The target, an acyl-CoA thioester hydrolase from Alphaproteobacteria: MTERLPPLPHAAYAWHYETAPRWADSDIYGHVNNVTYLSYFDTAMNIALVEHGALDLSASASAPIGLVVQNGAQFFREITFPASLSVGVRIEAIGRTSLTWGFGLFDLGAGACAARGRIVHVYVDRASRRPTPLTAELRHCAEALFRDPANDTEETS

The starting design, a 68-residue minibinder: QSRFRTYNDVADFLADYLAEHGRGEGETAEEAALRVIKSDPEFYEYYLSTDPEELFNFVVEFVRNFFR

Predicted structure:
Amino acid sequence: MTERLPPLPHAAYAWHYETAPRWADSDIYGHVNNVTYLSYFDTAMNIALVEHGALDLSASASAPIGLVVQNGAQFFREITFPASLSVGVRIEAIGRTSLTWGFGLFDLGAGACAARGRIVHVYVDRASRRPTPLTAELRHCAEALFRDPANDTEETS
Amino acid sequence: QSRFRTYNDVADFLADYLAEHGRGEGETAEEAALRVIKSDPEFYEYYLSTDPEELFNFVVEFVRNFFR
């Protein structure tokens, strides 16, 4: 029973993408803006899709569109520029037409999870906007990235 | 077993309903949310048995994003 979810360890995520803040991501005191965390999640998610063959940028004109129907984040600590970051990515639930993505933003220098994110996508046909079943490629990607939240082990640090 | 156990069950239901029934002329996202919540007795019972305020806000956001 967790209304507010705890930070998770790096190992809770199926796929990881290393990145770093740019100076432009920071305020005048060097603190990375929380809104930027969402862009790190979005970037990591799309790279994971490309790498798993679920997003083909060269042939995307007829592909279903993933609508973001829910988006949220919990922020645990500030990130100060410069930093080395890792974005943990997993699939937390797989529906007929929908996916729930889970994210962790890890400050590698601090050895800590700075934020958690979640995105719910519904996939629709581009022309009709009707919900469409996940493509085989997207379902395969989702299954490879799936980590059941019921198996989570809380991070004690 | 309940049709509604996860956000994805809710998302699949909402997407199907909104694609079929649309959004009324002049209907706000909040009005559409209430309409869809009341549209299915099983979803309505789920709504009453969970955190209604949280689920209502989820549905409102969903409606806004779906018709954007």

The site was a stretch of the target's β-strands and their neighboring loops. From the binder's first helix, Asn8 and Asp12 hydrogen-bonded to the target segment between Arg96 and Thr100, Asp16 formed a salt bridge with Arg96, and Ala15 and Ala19 lay against the target's Pro131. From the fourth helix, Phe58, Glu61, Phe62, Asn65 and Phe66 lined the target strand running from Leu67 to Gln70.

Each trial mutated the best design so far, called the parent. All structures and binding effects here came from computation, not experiment.

In trial 1, the binder carrying N65M was predicted to bind less well than the parent. Asn65, on the fourth helix, had hydrogen-bonded to the backbone of the target's Val68 and Val69. Methionine has no amide to make those bonds, which may explain the loss, but the mutant could not be placed reliably on the target.

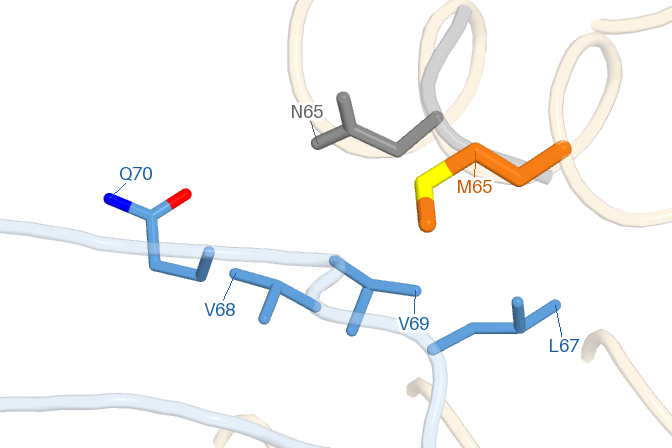
N65M near target Val68 and Val69, with the old side chain in gray, the new one in orange and target residues in blue. In every panel, a dashed line is a polar contact in that particular model; the text counts only contacts that most of the models share.

Trial 2 suggested that F66W might make the binder more potent than the parent. Near the end of the fourth helix, Phe66 had rested against the target's Leu67. Tryptophan kept that contact and a backbone hydrogen bond to target Arg129 while also reaching Val122, Val124 and Pro131, so its larger ring probably buried more of this hydrophobic patch. The binder's Glu61 also gained a hydrogen bond to the backbone of target Asn71. F66W was carried forward.

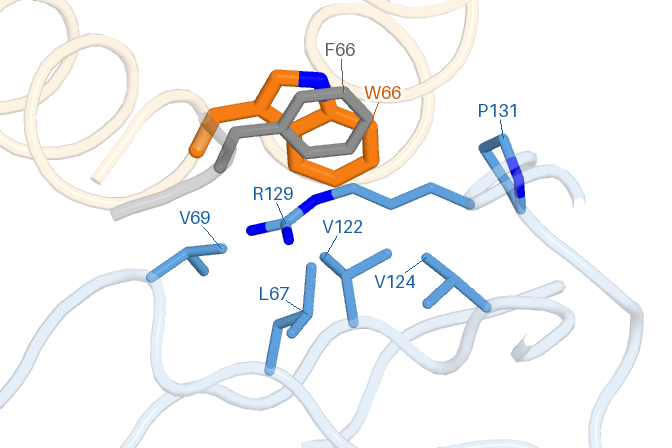
F66W among target Leu67, Val122, Val124 and Pro131.

For E61T, in trial 3, the model indicated improved binding. On the fourth helix, threonine stayed against the target's Gln70 but gave up glutamate's bond to the Asn71 backbone, while the backbone of binder Phe58 gained a hydrogen bond to Gln70. Shedding a negative charge may have helped, since charged groups are costly to pull out of water. This design became the parent.

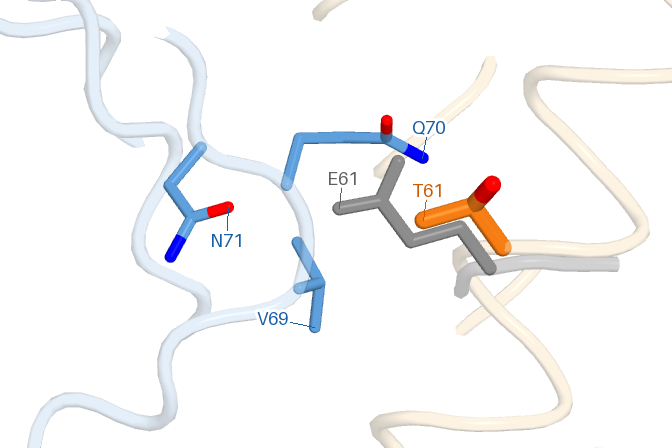
E61T beside target Val69, Gln70 and Asn71.

Carrying N65D, the binder in trial 4 was severely impaired in predicted binding. The parent's Asn65 had hydrogen-bonded to the backbone of target Val69, and the mutant gave no trustworthy structure of the complex. Aspartate has nearly the shape of asparagine, but it is charged and, like methionine, cannot donate a side-chain hydrogen bond. That suggested the strand needed a donor here.

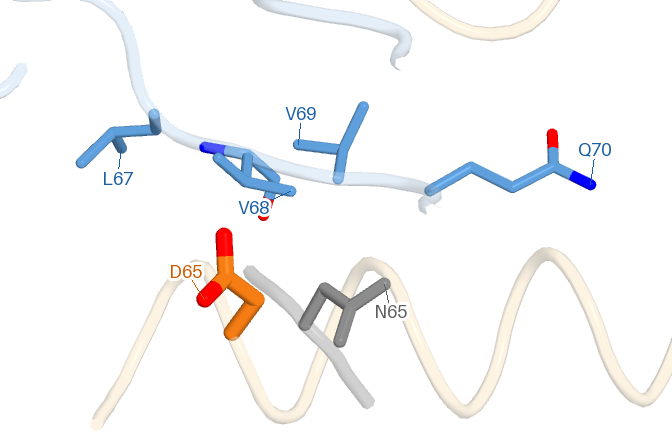
N65D along the target strand from Leu67 to Gln70.

In trial 5, N8F was expected to leave the binder far less potent than the parent. Asn8, on the first helix, had touched the target's Ala93 and hydrogen-bonded to Ser98 and Thr100. The mutant's placement was uncertain, but a bulky ring would likely crowd this spot and leave those hydroxyls without a partner.

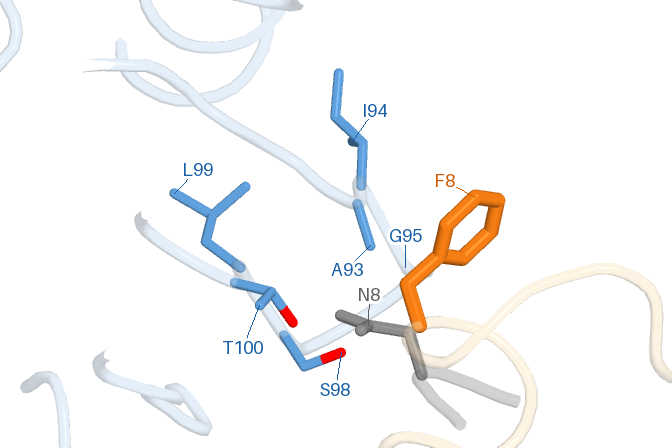
N8F near target Ala93, Ser98 and Thr100.

The prediction for E20I, in trial 6, was impaired binding. Glu20, on the first helix, had formed a salt bridge with the target's Arg130, which isoleucine only grazed. Losing the charge pair with little packing in return was the likely cost.

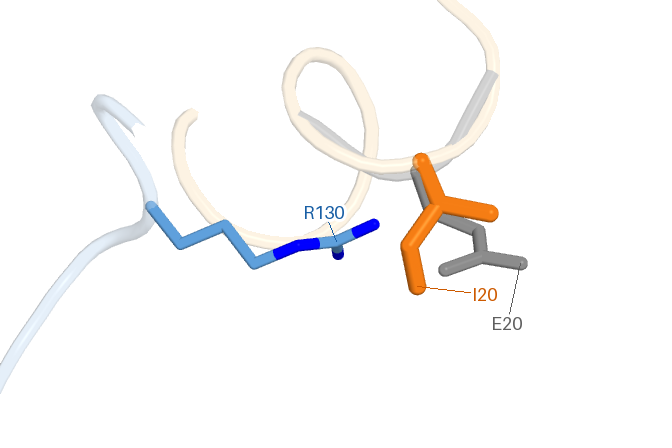
E20I beside target Arg130.

With W66F in trial 7, the binder was computed to bind much more weakly than the parent. The restored phenylalanine touched the target's Leu67 and made a backbone hydrogen bond to Arg129, but fell short of Val122, Val124 and Pro131. This supported the idea that tryptophan's reach mattered, and Trp66 stayed.

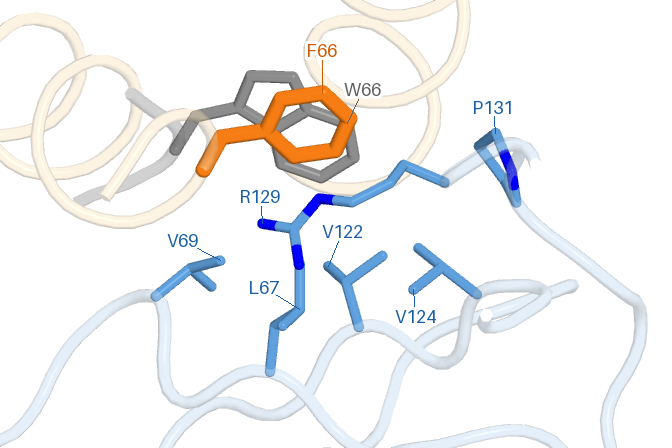
W66F with target Leu67, Val122, Val124, Arg129 and Pro131.

Trial 8 predicted that E20Y/E54K would make the binder less potent. On the fourth helix, Glu54 had sat near the target's like-charged Glu3, and lysine turned that into a salt bridge. Tyr20, however, lost the salt bridge to target Arg130, and the binder's Ala19 stopped packing against that arginine. The losses at Arg130 may have outweighed the new pair, though E54K was not tested alone.

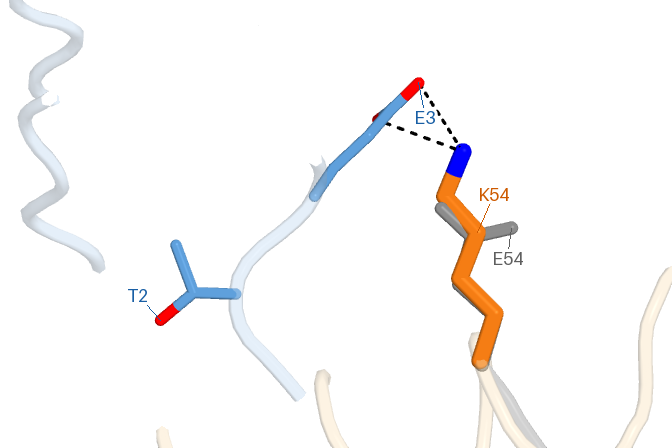
E54K near target Thr2 and Glu3.

For Y7V, in trial 9, the model returned essentially unaltered binding. Tyr7, early in the first helix, had no persistent target contact in this parent, and valine merely brushed the target's Thr100 and Arg118. Little seemed to be lost or gained, and the parent was kept.

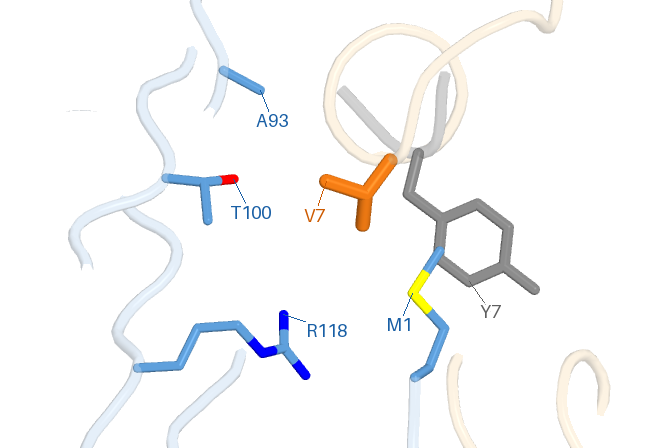
Y7V near target Thr100 and Arg118.

Carrying F58P/F62V, the binder in trial 10 fell far below the parent in modelled binding. On the fourth helix, Pro58 touched the target's Val69 and Gln70 but lost the backbone hydrogen bond to Gln70, while Val62 kept target Val122 and traded Val69 for Pro131. The whole binder moved, and its Asp12 lost its bonds to target Ser98. Proline can disrupt a helix and valine fills less space than phenylalanine, so either could have contributed.

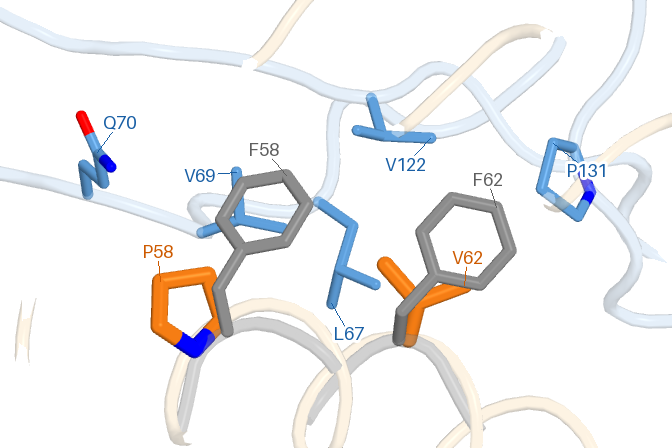
F58P/F62V near target Val69, Gln70, Val122 and Pro131, with the old binder laid onto the new pose.

In trial 11, A19V was expected to render the binder much less potent. Ala19, on the first helix, had nestled against the target's Arg130 and Pro131, with its backbone hydrogen-bonded to Arg130. Valine still touched both, but that bond disappeared, as did the contact between binder Trp66 and Pro131. The fit against this loop was probably too close for a branched side chain.

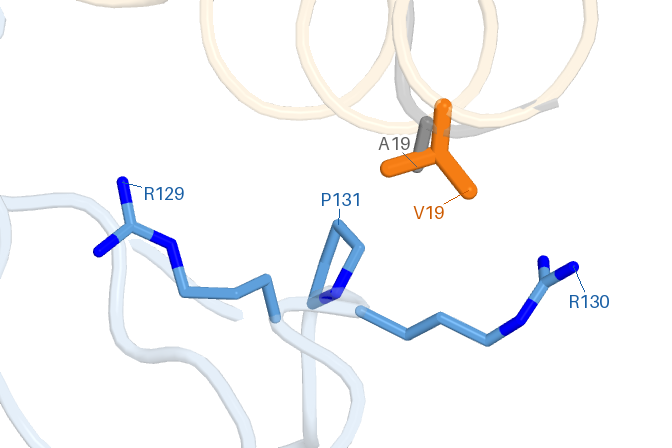
A19V beside target Arg129, Arg130 and Pro131.

The computed result for T61D, in trial 12, was weaker binding. Threonine had rested on the target's Gln70, whereas aspartate only skimmed Val69 and Gln70, and a new contact between binder Trp66 and Val69 did not make up for it. Both acidic residues had now trailed threonine, suggesting that the position preferred a neutral side chain.

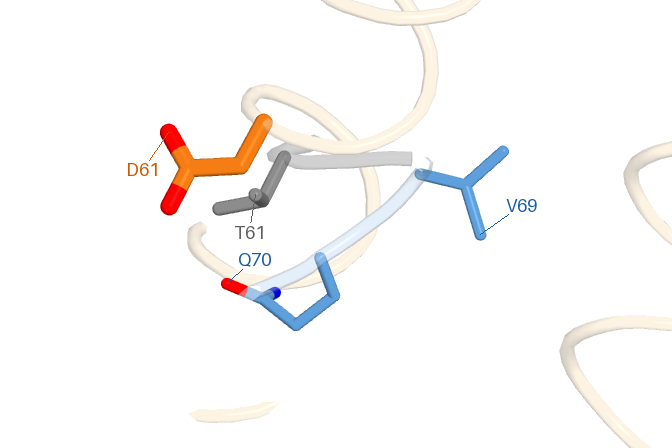
T61D next to target Val69 and Gln70.

With N8S in trial 13, the binder was predicted to bind better than the parent. Serine preserved asparagine's contacts with the target's Ala93, Ser98 and Thr100. It added hydrogen bonds to the backbones of Ala93 and Thr100, and its own backbone bonded to Ser98 and Thr100. Nearby, binder Thr6 reached Ala93 and binder Tyr7 settled against target Thr100 and Arg118, although binder Phe58 lost its backbone bond to target Gln70. A smaller polar residue probably let this end of the helix sit closer, consistent with phenylalanine's poor showing. N8S joined the parent.

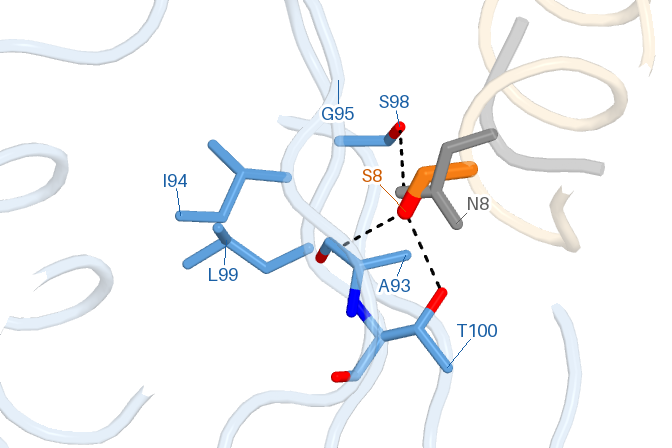
N8S among target Ala93, Ser98 and Thr100.

Trial 14 indicated that A15W might lower the binder's predicted potency. Ala15, on the first helix, had fitted against the target's Val122 and Pro131. Tryptophan left Val122 and spread across target Arg96, Pro131, Thr132 and Pro133. The binder was displaced, its Thr6 leaving target Ala93 and its Tyr7 moving from target Thr100 and Arg118 to Val69 and Gln70. The large ring apparently gained its contacts at the expense of the overall fit.

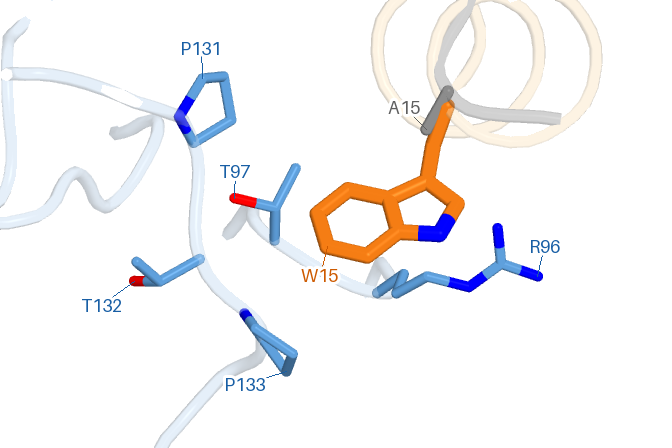
A15W near target Arg96, Pro131, Thr132 and Pro133, with the old binder superimposed on the new pose.

For W66F, tried in trial 15 on the Ser8 parent, the model gave impaired binding. Phenylalanine retained the target's Leu67 and the backbone bond to Arg129, but lost Val69, Val122, Val124 and Pro131. Binder Asn65 gained a bond to the backbone of target Val68, seemingly too little to replace that hydrophobic coverage.

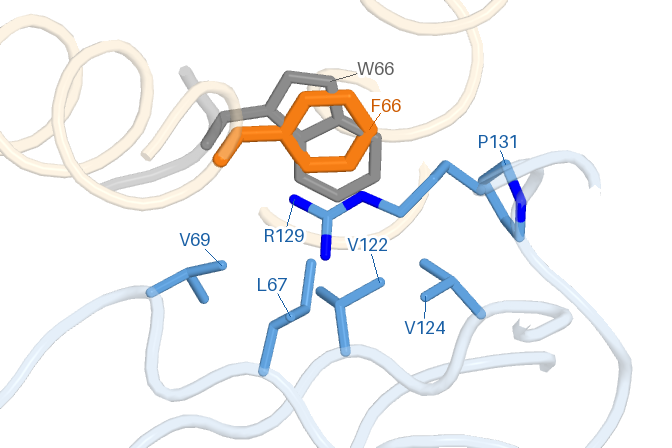
W66F among target Leu67, Val69, Val122, Val124 and Pro131.

Carrying F62M, the binder in trial 16 was computed to be far weaker than the parent. Methionine touched the target's Val69 and Val122, just as phenylalanine had, but the binder sat differently. Its Tyr7 left target Thr100 and Arg118 for Gln70, and its Ser8 lost the bond to the backbone of target Ala93. The rigid ring may have set the binder's position in a way that a flexible chain could not.

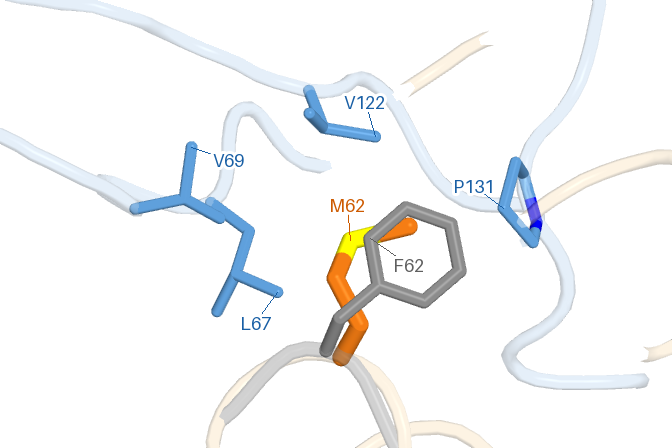
F62M at target Val69 and Val122, with the old binder laid onto the new pose.

In trial 17, E20A/F58I was predicted to cut potency sharply. Alanine gave up the salt bridge to the target's Arg130, while Ile58 stayed against target Gln70 and binder Glu54 picked up target Thr2. The missing charge pair echoed the other Glu20 mutations, but the contacts did not explain the size of the drop, and neither mutation could be singled out.

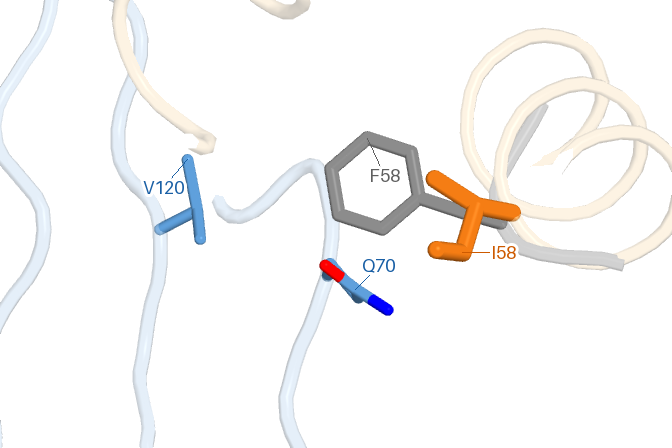
F58I near target Gln70 and Val120.

The prediction for L34E/T61M, in trial 18, was improved binding. Position 34, on the binder's second helix, had no lasting contact with the target before or after, and Met61 lay against target Gln70 as threonine had. Methionine fitted the apparent preference for a neutral residue, but the contacts showed neither why the pair helped nor which mutation was responsible. Both were carried forward.

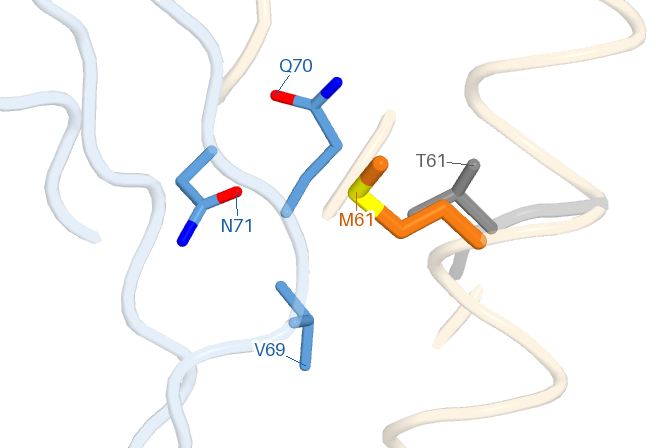
T61M beside target Val69, Gln70 and Asn71.

With F62I in trial 19, the binder's modelled binding was greatly impaired. Isoleucine still met the target's Val69 and Val122, yet the binder slid, its Tyr7 losing target Arg118 and its Ser8 losing target Ala93. As with methionine and valine, a hydrophobic side chain seemed an inadequate substitute for the aromatic ring.

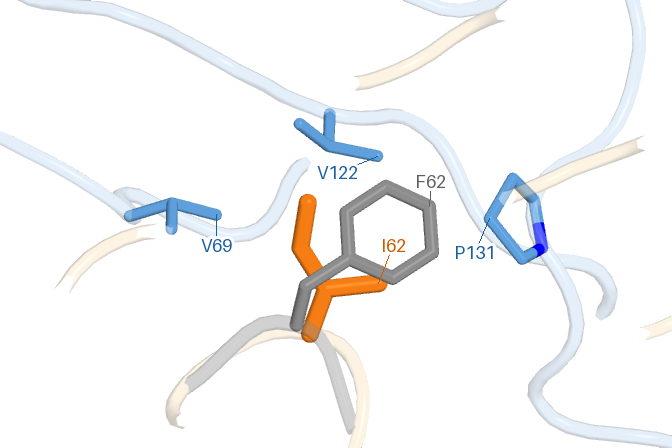
F62I near target Val69, Val122 and Pro131, with the old binder superimposed on the new pose.

The best design overall came from trial 18. It differed from the start by N8S/L34E/E61M/F66W and was predicted to bind far better, with a confidently modelled interface.

Its sequence: QSRFRTYSDVADFLADYLAEHGRGEGETAEEAAERVIKSDPEFYEYYLSTDPEELFNFVVMFVRNWFR

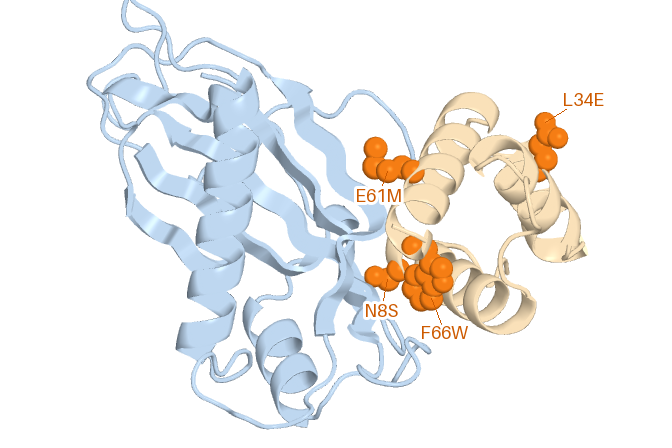
The final complex, with the target in pale blue, the binder in pale orange and the side chains of N8S/L34E/E61M/F66W as orange spheres.

Against this target, the predictions favored a first helix that could lie close to the surface: a small, polar serine at binder position 8 and alanines at 15 and 19, where larger residues did worse. They also favored keeping Glu20 near the target's Arg130, although that salt bridge was not among the final model's contacts. Binder Asp12 and Asp16 held the target's Arg96 region in both the starting and final structures, but were never mutated.

On the binder's fourth helix, the predictions favored phenylalanine at 62 against the target's Val69 and Val122, asparagine at 65 to hydrogen-bond with the strand backbone, and tryptophan at 66 to span the hydrophobic patch around target Leu67, Val124 and Pro131. Beside target Gln70, they preferred a neutral residue at 61 and retained Phe58, which was only changed in paired mutations. The things to avoid were extra bulk at 8, 15 or 19, negative charge at 61 or 65, and smaller side chains in place of the aromatic rings at 62 and 66.